# Editing a nanobody against ribosomal protein uS15c

The target was small ribosomal subunit protein uS15c from Streptophytina, and the binder was a nanobody (VHH).

Target sequence: MNQNLSIRKRNKLKQDSGSPEAQISFLTLRVLQISSHLKMHTKDYSSKRGLRKVLGTRKRLLSYLCREDVSRYNKLLNNLGIRAAKK

Starting design: EVQLLESGGGEVQPGGSLRLSCAASGSDFSSYPMSWYRQAPGKQREWVSTIFKGGLTYYAESVKGRFTISRDNAKNTLYLQMSSLRAEDTAVYYCARPIEDTTSDEPLFFYWGQGTLVTVKP

This is the structural model for those sequences.
């Protein structure tokens, strides 16, 4: 839970937790965290399975967002600094 | 080839502040997320914070409210402002740049710095 969701003192734009953008952003963080863990624990097959589940979920949400609003999709990828999958 | 060089570590009293810097080489610093990790003696390296290209930030619960990640793309530099430091923050701090290809199902590749030591003396 992010208790700072409505805070205005940093004047930071935040999305609600249910939006595709918020979900994809969180999943992208999870990809980073699991990948760095696997770098140090290369035989942790449970975490490898977890990574593949997160990648799959994010791919489905990215596909959904791309179909719904390509402008939002492109903006999100640019803000996260990740390469677009081939459409 | 990317090189990452951390600086700004040192000794500090509890409650003190430090600012860590990570100078990045390479022409595409601004295109990637950047992260801080830390490794305390005898422990596994743990994630501290990430800043994405567009400025979205995330923090480990143990540092939320005390640490602030930021970046200066003109200077190819990542920062970690640490305040209200505690003994448990003692660690070698590493900056990292993950490389992602959304078409791959393999773990991401990371560029890592060599680390800068932060010691919070009791």
């Amino acid at each position: 839970m992010n208790q700072n969701l409505s805070i205005r003192k940093r004047n930071k734009l935040k999305q609600d937790s249910g939006s595709p953008e918020a979900q994809i952003s969180f999943l992208t963080l999870r990809v980073l965290q699991i990948s760095s863990h696997l770098k140090m624990h290369t035989k942790d097959y449970s975490s490898k399975r977890g990574l593949r589940k997160v990648l799959g979920t994010r791919k489905r949400l990215l596909s959904y967002l791309c179909r719904e609003d390509v402008s939002r999709y492109n903006k999100l990828l640019n803000n996260l600094g990740i390469r677009a999958a081939k459409k | 080839e990317v090189q990452l060089l951390e600086s700004g570590g040192g000794e500090v009293q509890p409650g003190g502040s430090l600012r860590l810097s990570c100078a990045a080489s390479g022409s595409d610093f601004s295109s990637y997320p950047m992260s801080w990790y830390r490794q305390a003696p005898g422990k596994q390296r743990e994630w501290v914070s990430t800043i994405f290209k567009g400025g979205l930030t995330y923090y480990a619960e143990s540092v939320k409210g005390r640490f602030t990640i930021s970046r200066d793309n003109a200077k190819n530099t990542l920062y970690l402002q640490m305040s209200s430091l505690r003994a448990e923050d003692t660690a070698v701090y590493y900056c990292a740049r993950p490389i992602e290809d959304t078409t791959s199902d393999e773990p991401l590749f990371f560029y890592w710095g060599q680390g800068t030591l932060v010691t919070v003396k009791p």

The nanobody began with its framework against the target helix bearing L29, L32 and S36. Its CDR2 loop reached from that helix to target N78 through G81, while CDR3 stretched between target S35, R58 and A85. Numbering is sequential along each chain and follows no antibody scheme.

All structures and outcomes here were computed, and none was confirmed by experiment. Each variant was built on the template, meaning the best design so far, and replaced it only by ranking better.

## 1. P to K at position 107

In CDR3, P107 rested against target S35, L38 and L51. With lysine there, the variant ranked about the same. K107 found no stable partner, but binder L108 moved its backbone hydrogen bond from target S35 to K39, and binder F110 also reached K39, perhaps compensating.

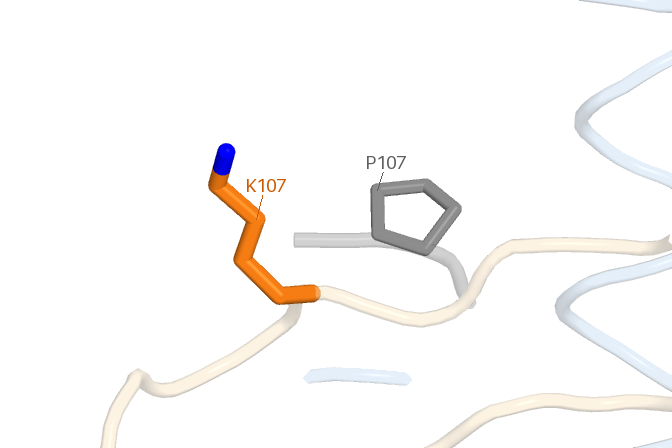
P to K at position 107, with the old binder overlaid on the new pose, the old side chain gray and the new orange; target residues, blue elsewhere, are too distant to appear. Each close-up shows one of several predicted models, with close polar atoms joined by dashes; the text goes by what most predictions agree on, which may be fewer bonds.

## 2. L to V at position 108

The binder's L108 touched target V31, L32 and S35, with a backbone hydrogen bond to S35. Valine was predicted to improve binding and entered the template. It kept everything except the V31 contact, so the contacts alone did not explain the gain.

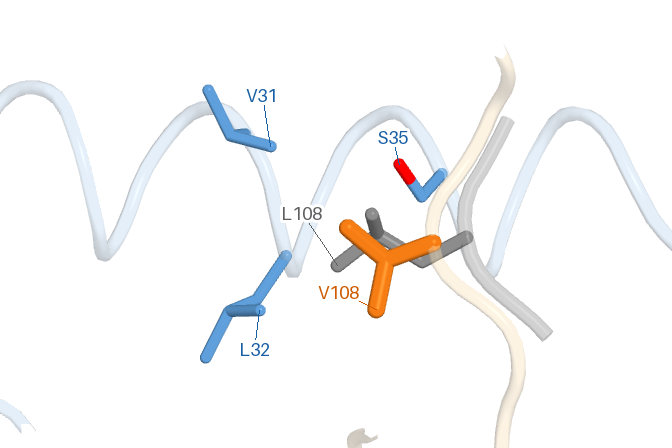
L to V at position 108, beside target V31, L32 and S35.

## 3. V to R at position 108

Arginine replaced the valine lying against target L32 and S35. The predicted effect was neutral. R108 retained the L32 contact and the backbone bond to S35, although binder E100 lost its salt bridge to target R58. Arginine's long hydrocarbon stem may have stood in for valine.

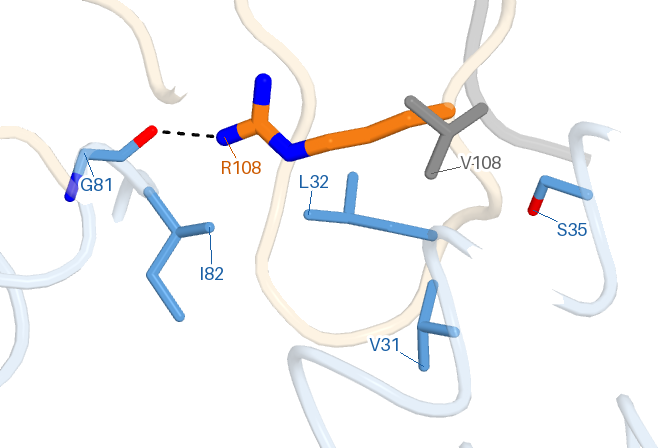
V to R at position 108, with target V31, L32 and S35.

## 4. Y to I at position 58, T to W at position 102, F to W at position 109

In CDR2, Y58 touched target F26 and L29. In CDR3, T102 contacted target L62, I82 and A85 and hydrogen-bonded to the R83 and A85 backbone, while binder F109 grazed target K39. This variant ranked far worse.

I58 lost target F26, and W109 settled against K39. W102 traded its bonds for others to target R58 and G81 and reached T28 and L32, while binder Y37 and E100 lost polar contacts. The bulky ring may have displaced CDR3, but no edit was tested alone.

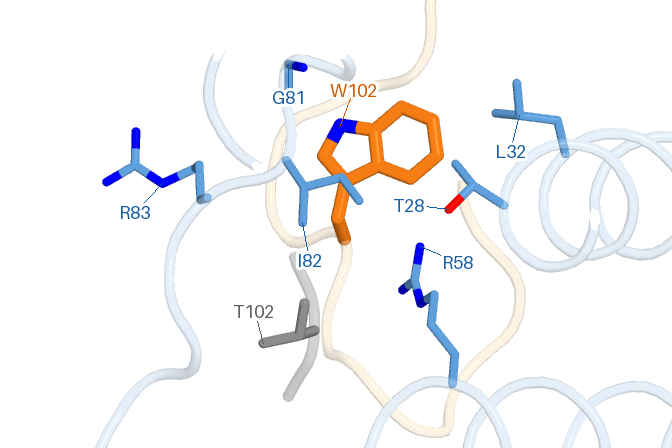
T to W at position 102, with the old binder overlaid on the new pose, among target T28, L32, R58, G81, I82 and R83.

## 5. Y to V at position 58, P to L at position 98, P to L at position 107

Binder Y58 met target F26 and L29, binder P98 met L32, and binder P107 met S35, L38 and L51. The predicted effect of replacing all three was strongly negative. No reliable pose emerged, leaving no contacts to interpret. Prolines restrict the backbone, so removing two may have loosened CDR3, though losing the tyrosine could also have mattered.

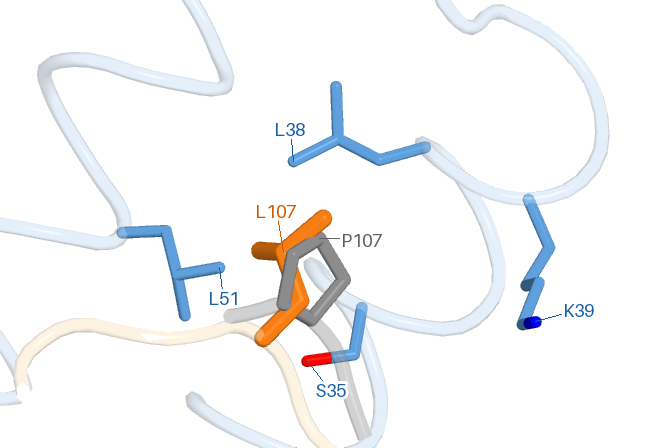
P to L at position 107, with target S35, L38, K39 and L51.

## 6. D to T at position 101

The CDR3 residue D101 lay against target R83. Threonine was predicted to improve binding greatly and was carried forward.

T101 touched target I82 and formed a backbone-to-backbone hydrogen bond with R83. Its neighbors also gained contacts, T102 with target R58 and T103 with L62, although binder E100 lost its R58 salt bridge. An uncharged, partly nonpolar side chain probably suited the hydrophobic I82 better, letting the two backbones pair.

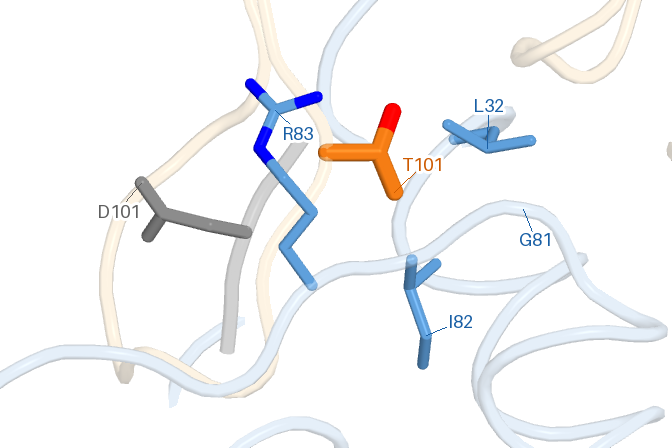
D to T at position 101, near target L32, G81, I82 and R83.

## 7. S to R at position 31, K to P at position 53, T to L at position 101

In CDR1, S31 only brushed target G81. In CDR2, K53 touched G81 and hydrogen-bonded to target N78 and N79, while binder T101 engaged target I82 and R83. The combination ranked better and became the template.

R31 stayed peripheral, and P53 gave up the hydrogen bonds to nestle against target N79, L80 and G81. L101 kept threonine's contacts and added target T28. Better nonpolar packing was a plausible cause, though this variant could not divide the credit.

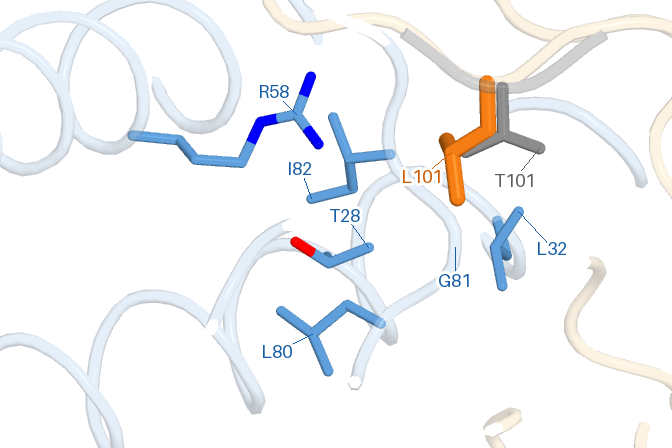
T to L at position 101, among target T28, L32, L80 and I82.

## 8. R to D at position 31

Binder R31 made only glancing contact with target G81. Reversing its charge left the ranking essentially unchanged. D31 was equally detached, suggesting that charge mattered little at this edge.

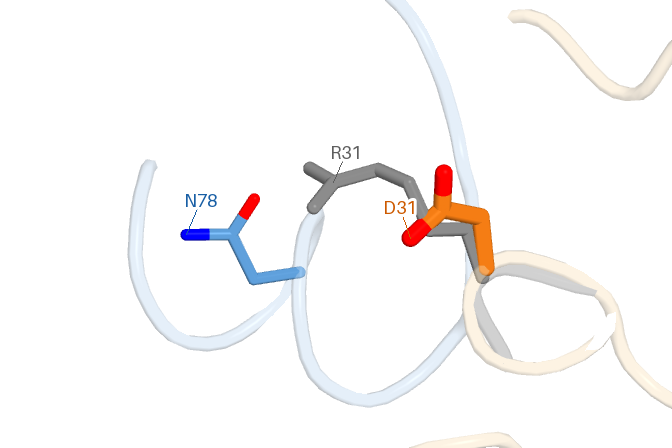
R to D at position 31, near target N78.

## 9. P to V at position 98

Near the base of CDR3, P98 leaned on target L32. Valine had no clear predicted effect. It scarcely reached L32, and binder P33 lost that contact too. New contacts from binder R31 to target R83 and binder V108 to target V31 may have balanced the losses.

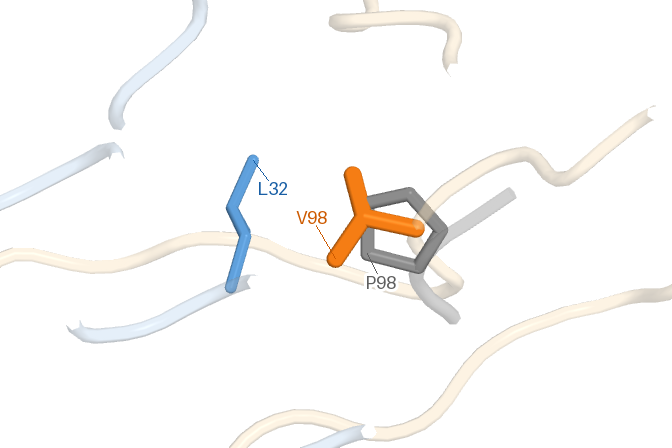
P to V at position 98, beside target L32.

## 10. P to A at position 33

The CDR1 residue P33 also sat against target L32. The alanine variant ranked level with the template. A33 only skimmed target L32 and L80, but binder L101 now reached L32, possibly covering for it.

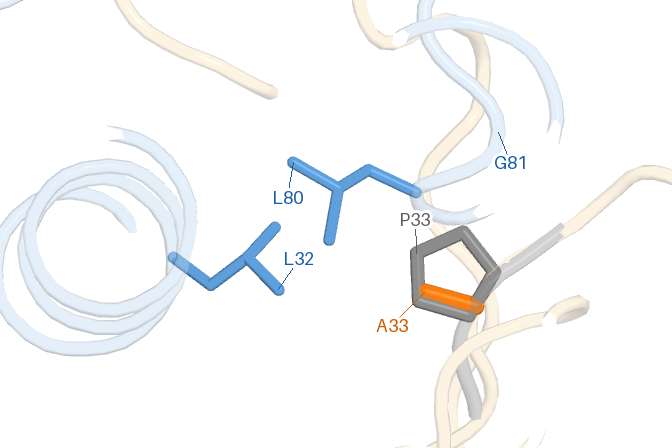
P to A at position 33, with target L32, L80 and G81.

## 11. T to E at position 50

In CDR2, T50 touched target L29. Glutamate was predicted neither to improve nor to impair binding. It kept the same contact, presumably through its methylene groups, and its charge gained no partner on the target.

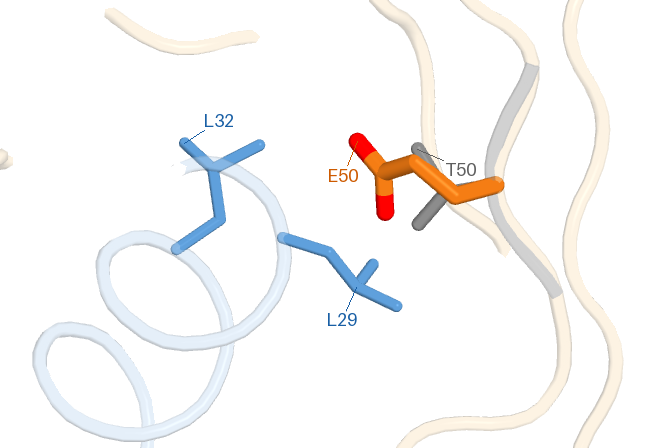
T to E at position 50, beside target L29 and L32.

## 12. R to N at position 31

Asparagine replaced the binder arginine that grazed target G81. The ranking held steady. N31 brushed target G81 and R83, apparently too lightly to matter.

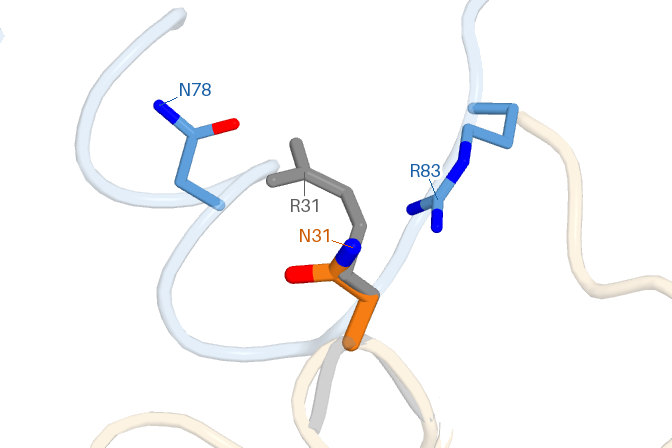
R to N at position 31, near target N78 and R83.

## 13. L to Y at position 101

Binder L101 sat against target T28 and I82 and paired its backbone with R83. Tyrosine was predicted to impair binding. Y101 merely rested on R83, without the hydrogen bond or either of the other contacts, and binder T102 lost its bond to target R58. The large ring probably could not fit where leucine had.

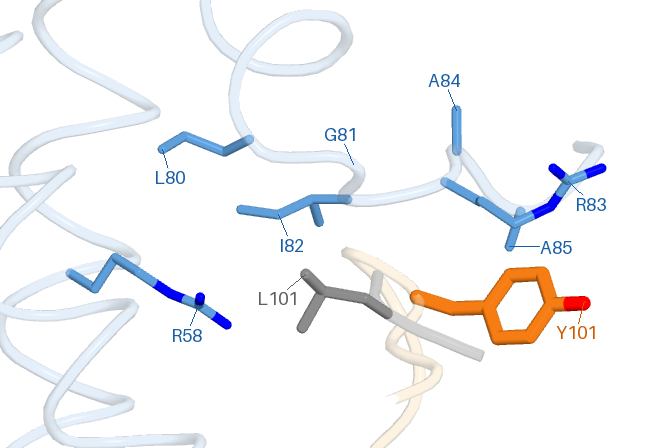
L to Y at position 101, with target R58 and the stretch from L80 to A85.

## 14. P to Q at position 53

The binder's P53 fitted against target N79, L80 and G81. With glutamine, the predicted effect was negative. Q53 restored the hydrogen bonds to target N78 and N79 that lysine had made, but lost L80. Proline's nonpolar contact or its rigidity seemed to be worth more than those bonds.

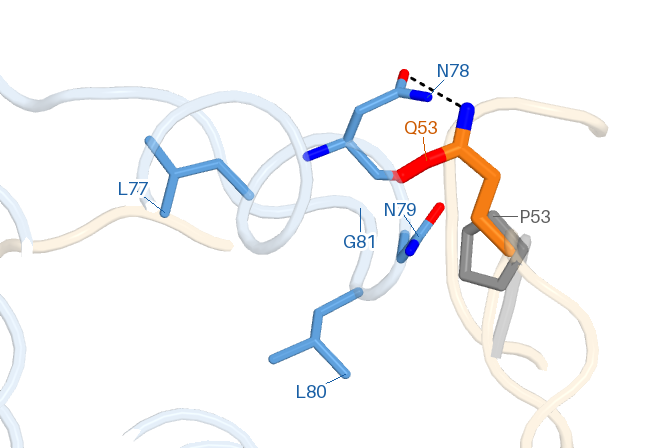
P to Q at position 53, alongside target L77 through G81.

## 15. D to F at position 105

In CDR3, D105 hardly reached target L55 and K59. Phenylalanine ranked about equally. Its ring did settle onto target R52 and L55, so added contact on this patch brought no evident benefit.

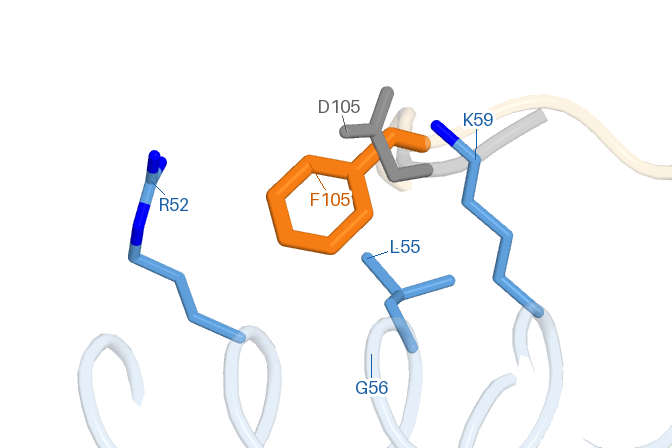
D to F at position 105, with target R52, L55, G56 and K59.

## 16. E to S at position 106

Binder E106 had only marginal contact with target L55. Predicted binding was much the same with serine. S106 remained just as loosely engaged, suggesting that glutamate's length and charge had contributed little.

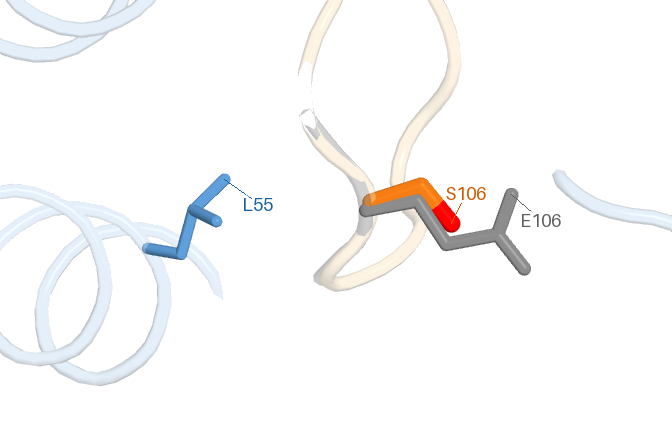
E to S at position 106, near target L55.

## 17. R to Q at position 31, P to M at position 33, D to Y at position 105

Binder P33 touched target L32, while binder R31 skimmed target G81 and binder D105 skimmed L55 and K59. Together, the edits ranked worse.

Q31 and Y105 stayed peripheral, and M33 kept the L32 contact. However, binder F52, P98 and P107 lost target L29, L32 and L51, respectively. The longer methionine may have crowded its neighbors, although its effect was not isolated.

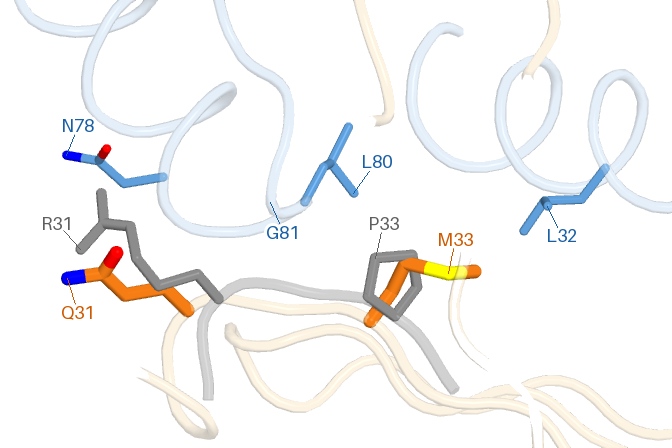
P to M at position 33 and R to Q at position 31, with target L32, N78, L80 and G81.

## 18. R to Y at position 31

Tyrosine took the place of binder R31, at the fringe of target G81. The predicted effect was negligible. Y31 came no more firmly into contact, consistent with a position largely outside the interface.

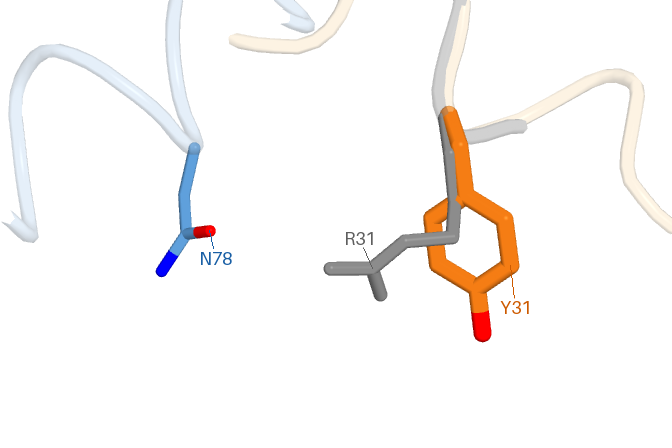
R to Y at position 31, near target N78.

## 19. R to Q at position 31, F to D at position 52, L to I at position 101

Binder R31 grazed target G81, while F52 in CDR2 covered target T28, L29, L32 and L80. Binder L101 engaged target T28, I82 and R83. These edits were predicted to impair binding severely.

Q31 remained marginal, and D52 retained only target L80. I101 kept I82 and the R83 backbone bond while exchanging T28 for L32. Replacing an aromatic ring with a charge on a hydrophobic patch was the likeliest cause, though the other edits may have contributed.

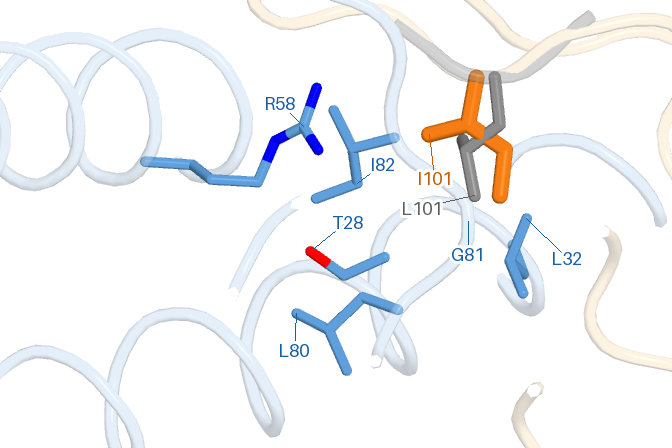
L to I at position 101, among target T28, L32, L80 and I82.

## What this target wants from a binder

The best design was variant 7, which ranked far better than the start and had a confidently predicted interface. It carried S to R at position 31, K to P at position 53, D to L at position 101 and L to V at position 108.

Final design: EVQLLESGGGEVQPGGSLRLSCAASGSDFSRYPMSWYRQAPGKQREWVSTIFPGGLTYYAESVKGRFTISRDNAKNTLYLQMSSLRAEDTAVYYCARPIELTTSDEPVFFYWGQGTLVTVKP

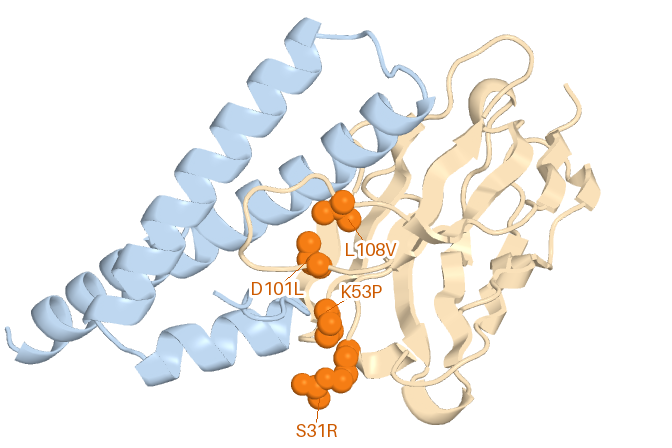
The final complex, with the target pale blue, the binder pale orange and side chains that differ from the start as orange spheres.

The predictions favor nonpolar cover over target L29 and L32, supplied by binder residues including W47, F52, Y58 and F110. At binder position 101, they favor a medium-sized, uncharged side chain such as threonine or leucine, lying against target I82 while the backbone pairs with R83. They prefer proline at position 53, against target N79 through G81, and valine over leucine at position 108, where arginine did about as well as valine. Binder positions 31, 33, 50, 98 and 105 through 107 tolerated the single edits tried, without gain.

The predictions disfavor aspartate or tyrosine at position 101 and glutamine at position 53. They also suggest keeping the aromatic rings at positions 52 and 58 and avoiding bulk at positions 33 and 102, although that evidence came only from combined edits.